Scientist: The target is the ThiS protein from Bacillales, with this sequence: MKLFINGEEMIVPDDVTNVEQLLAYFKLNNKVGIVERNQVIVDRSLHAEEAVTNEDRIEIVQFVGGG

The starting nanobody, numbered sequentially along its chain, is: QVQLQESGGGLVQPGGSLRLSCAASGSISSFNALGWYRQAPGKQRELVAAIFSSGSAYYADSVKGRFTISRDNAKNTVYLQMNSLKPEDTAVYYCTAVDTREDVEYWGQGTQVTVSS

Here is the predicted structure of the unmutated complex.
Amino acid sequence: MKLFINGEEMIVPDDVTNVEQLLAYFKLNNKVGIVERNQVIVDRSLHAEEAVTNEDRIEIVQFVGGG
Amino acid sequence: QVQLQESGGGLVQPGGSLRLSCAASGSISSFNALGWYRQAPGKQRELVAAIFSSGSAYYADSVKGRFTISRDNAKNTVYLQMNSLKPEDTAVYYCTAVDTREDVEYWGQGTQVTVSS
């Protein structure tokens, strides 16, 4: 499927079906990452329940607590 | 490169309110998100609130319902309105800005908030 991640078009395997799997695919499974799907923030507790569909617009912002 | 400067911290009694401001030396409209961290003595930094370019806001559970993040792109400023303050909100508060395209996270120098009688 095709997604727009942080403004960039990306092709992801069709077996990636939710936000939790999407984060795992990119190896971004940390608690400081905030996900916005189609301009709505997805609560961390709901990542496994939030489906991703073709042409979704997703922002993934990591607040890493830098210095 | 952008410089961030916080202001509005101080000493306040429990139950009081403060409004923090974060002025940027350049445009904030291009950042993916802007936010506030805090760090209390002897503790790890904690993300308190963030606001995305869309206007969507994230809040830590410990501050949800009491703190409000907002932004004014024309003034290149981010605000944190803190109501119903508690002693456990005592910390240095840092403004941050994230540009995911450049893989850069900018930080201010911090402003002290002390909640004590």
């Amino acid at each position: 499927m095709k997604l727009f991640i942080n403004g960039e078009e990306m092709i992801v395997p069709d077996d990636v079906t939710n936000v939790e799997q999407l984060l795992a695919y990119f190896k971004l499974n940390n608690k400081v990452g905030i996900v916005e799907r189609n301009q709505v923030i997805v609560d961390r507790s709901l990542h496994a329940e939030e489906a991703v569909t073709n042409e979704d617009r997703i922002e993934i912002v990591q607040f890493v607590g830098g210095g | 490169q952008v410089q961030l400067q916080e202001s509005g911290g101080g000493l306040v009694q429990p139950g009081g309110s403060l409004r923090l401001s974060c002025a940027a030396s350049g445009s904030i409209s291009s950042f993916n998100a802007l936010g506030w961290y805090r760090q209390a003595p002897g503790k790890q930094r904690e993300l308190v609130a963030a606001i995305f370019s869309s206007g969507s806001a994230y809040y830590a559970d410990s501050v949800k319902g009491r703190f409000t993040i907002s932004r004014d792109n024309a003034k290149n400023t981010v605000y944190l309105q803190m109501n119903s303050l508690k002693p456990e909100d005592t910390a240095v508060y840092y403004c941050t800005a994230v540009d995911t395209r450049e893989d850069v996270e900018y930080w201010g120098q911090g402003t002290q908030v002390t909640v004590s009688s």

Colleague: All structures and outcomes here are computed, and none is measured.

Scientist: The first trial makes the binder replacements N32→Q, F52→Q, A57→V and Y58→P. What do the original residues touch?

Colleague: On the target, N32 hydrogen-bonds to E59, F52 lies against I34, E36, I41, E59 and V61, A57 grazes I41, and Y58 meets I34. The variant is a far poorer predicted binder, with no reliable placement. Losing two aromatic rings may be costly, but the replacements cannot be judged separately.

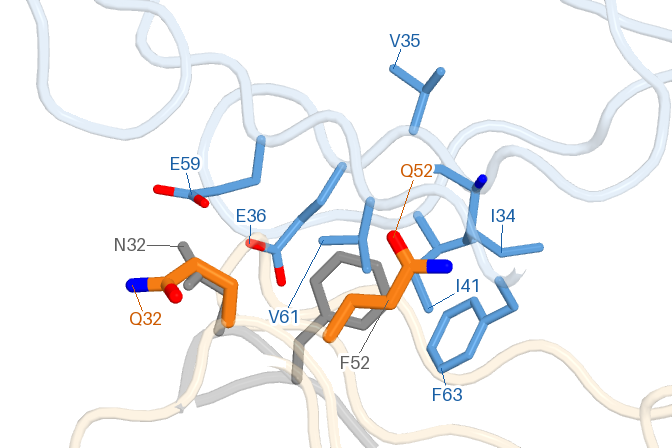
F52→Q and N32→Q overlaid on the earlier pose near target I34, E36, E59 and V61, with old side chains gray, new ones orange and target residues blue. Dashes in these pictures mark polar contacts in a single prediction; a bond that most other predictions lack is treated as absent in the text.

Scientist: What about R101→K, in CDR3?

Colleague: R101 has no stable contact with the target. Predicted binding is essentially unchanged. Lysine makes no lasting contact either and keeps the positive charge.

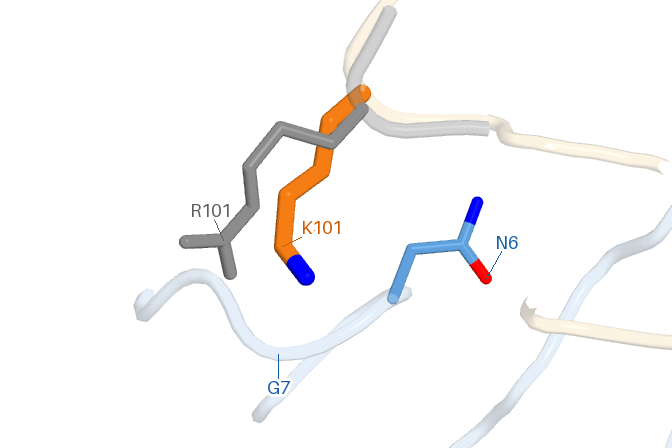
R101→K near target N6 and G7.

Scientist: And A33→F, in CDR1?

Colleague: A33 rests against target V61 and F63. This is expected to be a weaker binder. Its position on the target becomes uncertain, perhaps because a ring cannot fit where a methyl group sits.

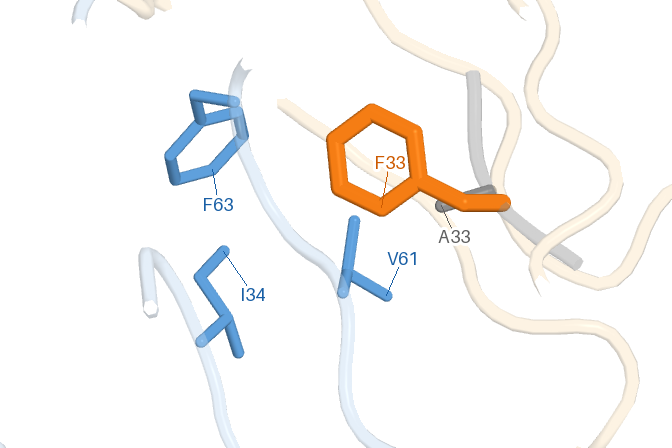
A33→F beside target I34, V61 and F63.

Scientist: How does A50→P fare?

Colleague: A50, in CDR2, also touches target F63. By the model, the variant is less likely to bind, and no dependable complex emerges. Proline may distort the strand that holds this position against F63.

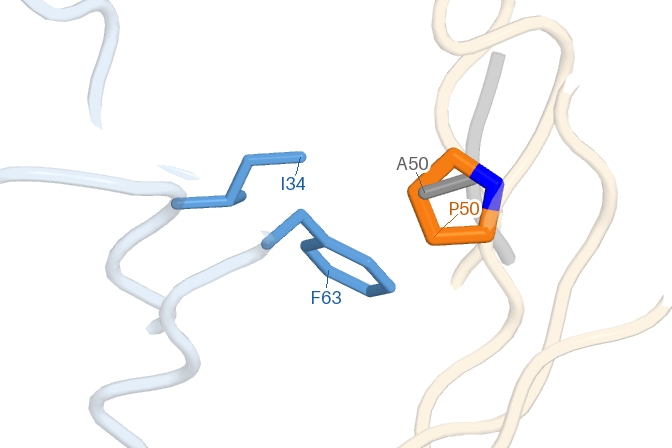
A50→P beside target I34 and F63.

Scientist: Suppose we make Y58→F.

Colleague: Y58 leans on target I34 from CDR2. The result is about as good a predicted binder. Phenylalanine keeps that contact, so the hydroxyl seems dispensable. The start remains the best design so far.

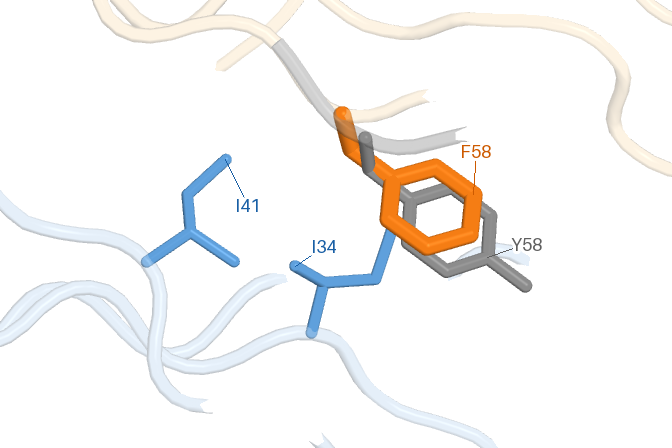
Y58→F with target I34 and I41.

Scientist: What does T96→D do, at the base of CDR3?

Colleague: T96 only brushes target F63. By the model, binding is about as likely as before. Aspartate contacts F63, and binder E105 now reaches target V64. The cost of a charge beside a nonpolar ring may offset those gains, and the replacement is not kept.

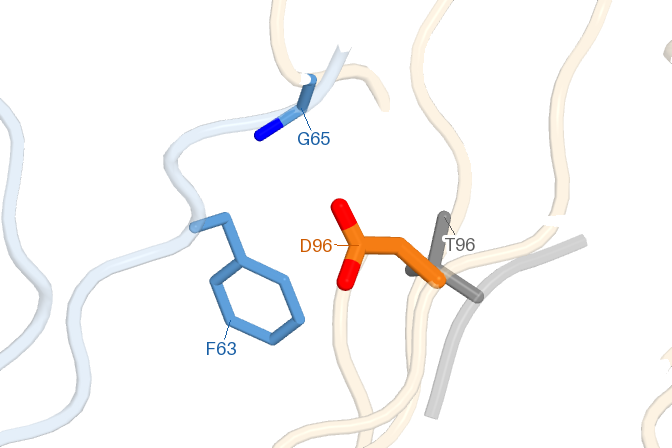
T96→D near target F63 and G65.

Scientist: Next come A57→T, T100→V, V104→Y and E105→Q together.

Colleague: On the target, A57 grazes I41, T100 touches N6 and V61, and E105 skims F63, V64 and G65, while V104 has no regular partner. The combination is a poorer predicted binder. It has no trustworthy placement, so contacts cannot explain why.

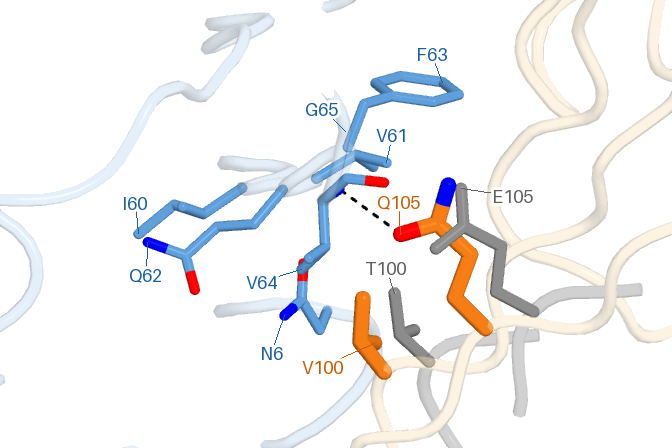
E105→Q and T100→V near target N6 and V61 through G65.

Scientist: And F52→Y, S56→R, V98→I and T100→D?

Colleague: F52 covers the target patch around I34 and V61. S56 hydrogen-bonds to target E36 and the backbone of Q39, and touches I41. V98 and T100 both meet target V61, along with F63 and N6 respectively. We expect a weaker binder here, and the model cannot place it with certainty. Crowding is possible, as is a clash with the new charges.

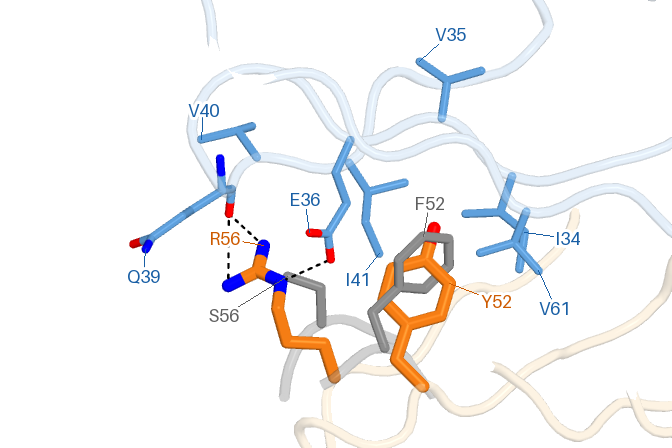
F52→Y and S56→R near target I34, E36, Q39 and I41.

Scientist: What happens with S56→H alone?

Colleague: This removes the serine hydroxyl from its spot beside target E36, Q39 and I41. Binding becomes less likely, by the model, with no settled arrangement. Histidine may be too bulky for this CDR2 turn.

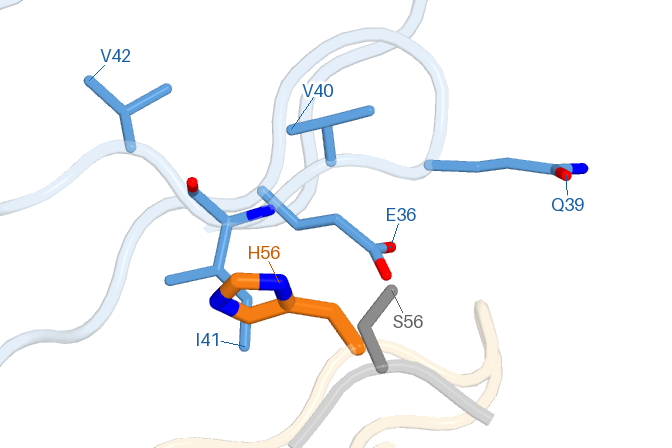
S56→H overlaid on the earlier pose near target E36, Q39 and I41.

Scientist: Consider N32→D, F52→L, A57→T and E105→Q.

Colleague: N32 bonds to target E59 and F52 lies beside it, while A57 and E105 make only glancing contacts. The outcome is a poorer predicted binder whose placement is unclear. Aspartate could repel E59, though nothing isolates that effect.

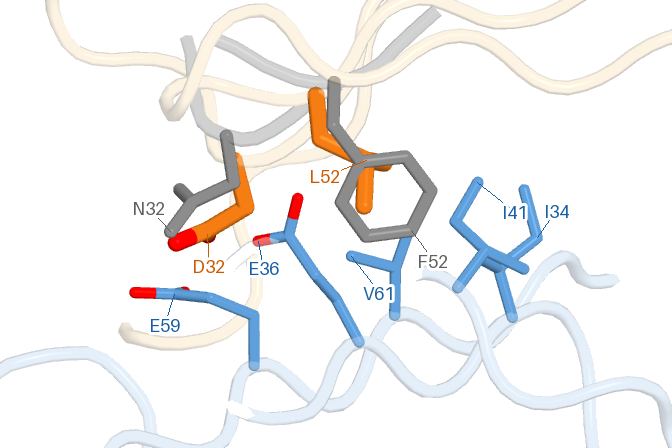
F52→L and N32→D near target I34, E36, E59 and V61.

Scientist: What if A33→M accompanies Y58→F?

Colleague: A33 sits against target V61 and F63, and Y58 against target I34. The pair is expected to give a weaker binder, without a reliable complex. Y58→F alone is neutral, so methionine is the likely cause. Like phenylalanine, it probably overfills position 33.

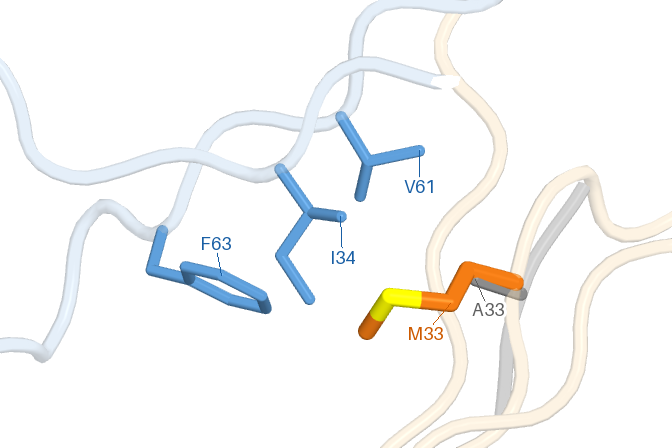
A33→M beside target I34, V61 and F63.

Scientist: And just T100→V with E105→Q?

Colleague: T100 touches target N6 and V61, and E105 skims target F63 through G65. This is an equally good predicted binder, or nearly so. Valine retains only the N6 contact, glutamine hydrogen-bonds to the target's V64 backbone, and binder T96 meets target F63. The earlier loss with these two therefore points to A57→T or V104→Y. The start is still the best design so far.

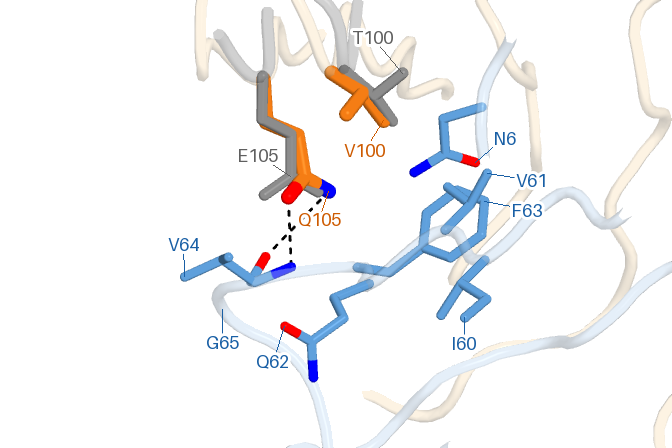
E105→Q and T100→V with target N6, V61, F63 and V64.

Scientist: Now take F52→M, S53→R, S56→P and E105→Q.

Colleague: F52 spans the target surface from I34 to V61, S53 has no steady partner, S56 bonds to target E36 and Q39, and E105 skims the target's tail. This is a better predicted binder and becomes the best design so far.

Scientist: What do the new side chains do?

Colleague: On the target, M52 contacts I34, E36, I41 and V61, and R53 forms a salt bridge with E59. P56 nestles against E36, Q39 and I41, while Q105 touches F63 and bonds to the V64 backbone. Binder T96 gains contact with target F63, although A33 loses it, Y37 loses its bond to that residue's backbone, and L47 leaves target I34. The salt bridge may help, and proline suggests compactness matters more at 56 than hydrogen bonding, but the credit belongs to the group.

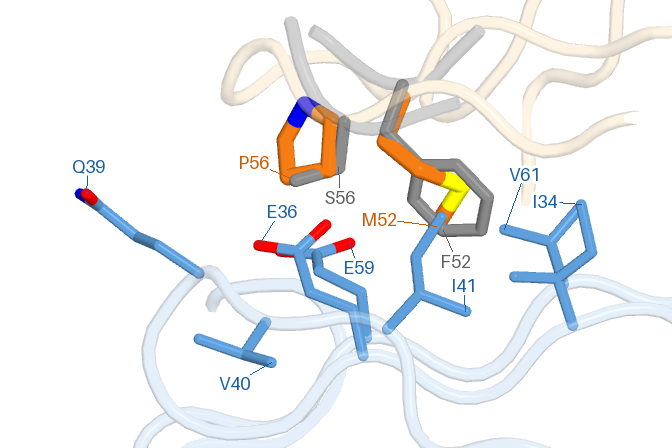
F52→M and S56→P among target I34, E36, Q39, I41 and V61.

Scientist: On that design, what do S54→T and Y58→W do?

Colleague: S54 hydrogen-bonds to target E36, and Y58 rests on target I34. The variant is expected to be a stronger binder, and both replacements carry forward. Threonine keeps the bond and also touches target E59. Tryptophan reaches target I41 as well as I34, while binder M52 loses contact with target E36. Wider coverage may explain the gain, though neither replacement is tried alone.

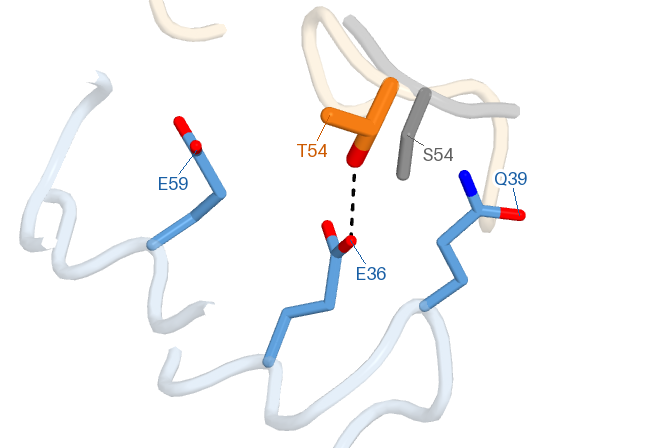
S54→T with target E36, Q39 and E59.

Scientist: What about adding T96→I?

Colleague: In the best design so far, T96 has no consistent target contact. With isoleucine it is more likely to bind, by the model, so the replacement stays. I96 lies against target F63, and binder Y37 gains contact with target G65. Aspartate also reaches F63, without benefit in the starting design, so nonpolar character probably matters.

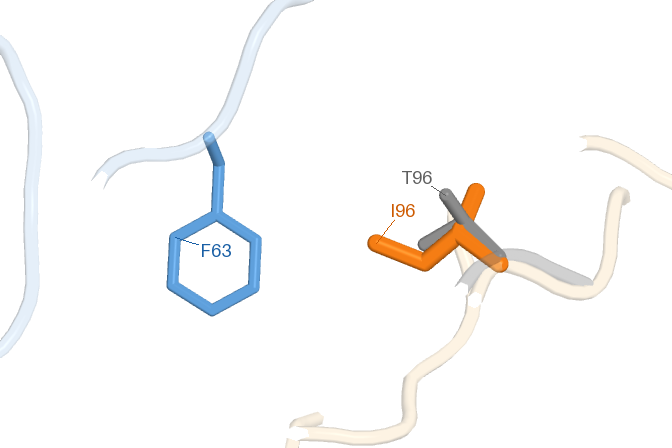
T96→I beside target F63.

Scientist: And R53→V, T54→D, P56→F and A57→V?

Colleague: On the target, R53 pairs with E59, T54 bonds to E36 and touches E59, P56 meets E36, Q39 and I41, and A57 grazes I41. This is expected to be a much weaker binder, with no dependable placement, and is dropped. Removing the salt bridge, putting an acid beside two glutamates and crowding position 56 could each contribute.

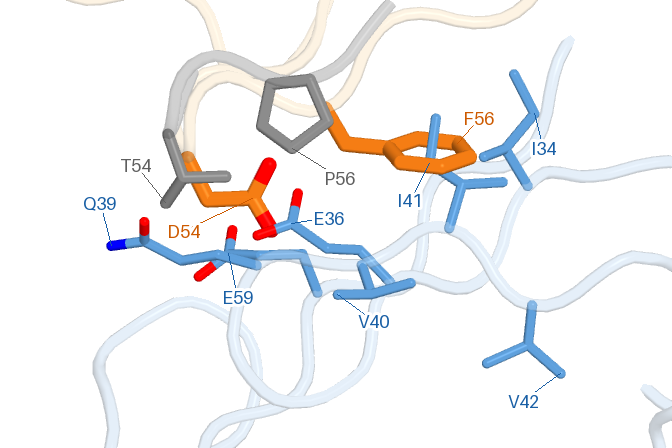
P56→F and T54→D overlaid on the earlier pose near target E36, Q39, I41 and E59.

Scientist: Which design is best overall?

Colleague: The one carrying F52→M, S53→R, S54→T, S56→P, Y58→W, T96→I and E105→Q. It is a far better predicted binder than the start, and its interface is modelled with confidence. Its sequence is: QVQLQESGGGLVQPGGSLRLSCAASGSISSFNALGWYRQAPGKQRELVAAIMRTGPAWYADSVKGRFTISRDNAKNTVYLQMNSLKPEDTAVYYCIAVDTREDVQYWGQGTQVTVSS

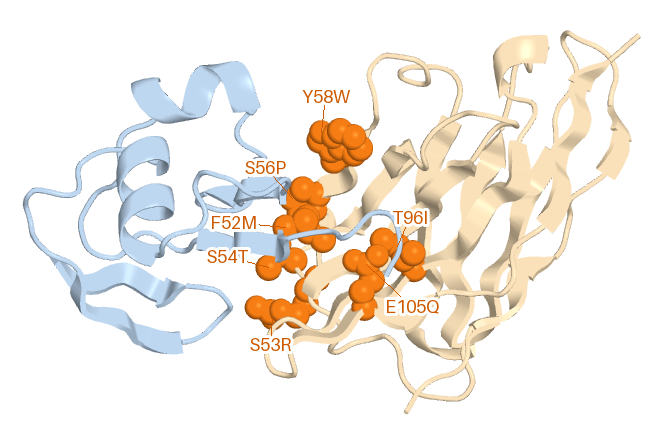
The whole final complex, with the target pale blue, the binder pale orange and side chains that differ from the start as orange spheres.

Scientist: So what does this target want from a binder?

Colleague: The predictions favor close nonpolar contact around target V61 and F63. Binder A33 and V98 touch both, T100 meets V61, and Y37, L47, A50 and I96 surround F63. Of the replacements here, only isoleucine at 96 gives a gain on its own.

Over target I34 and I41, they favor a broad aromatic side chain at binder 58, with flexible methionine at 52 and compact proline at 56 nearby. The target's acids suit a positive charge at binder 53 for E59 and a small hydroxyl-bearing residue at 54 for E36. Along the target's tail, binder Y37 and Q105 hydrogen-bond to the V64 backbone, and W107 covers G65. Several of these preferences rest on grouped replacements.

The predictions argue against bulk at binder 33 or 56, against proline at 50 and, more tentatively, against acidic side chains facing target E36 and E59.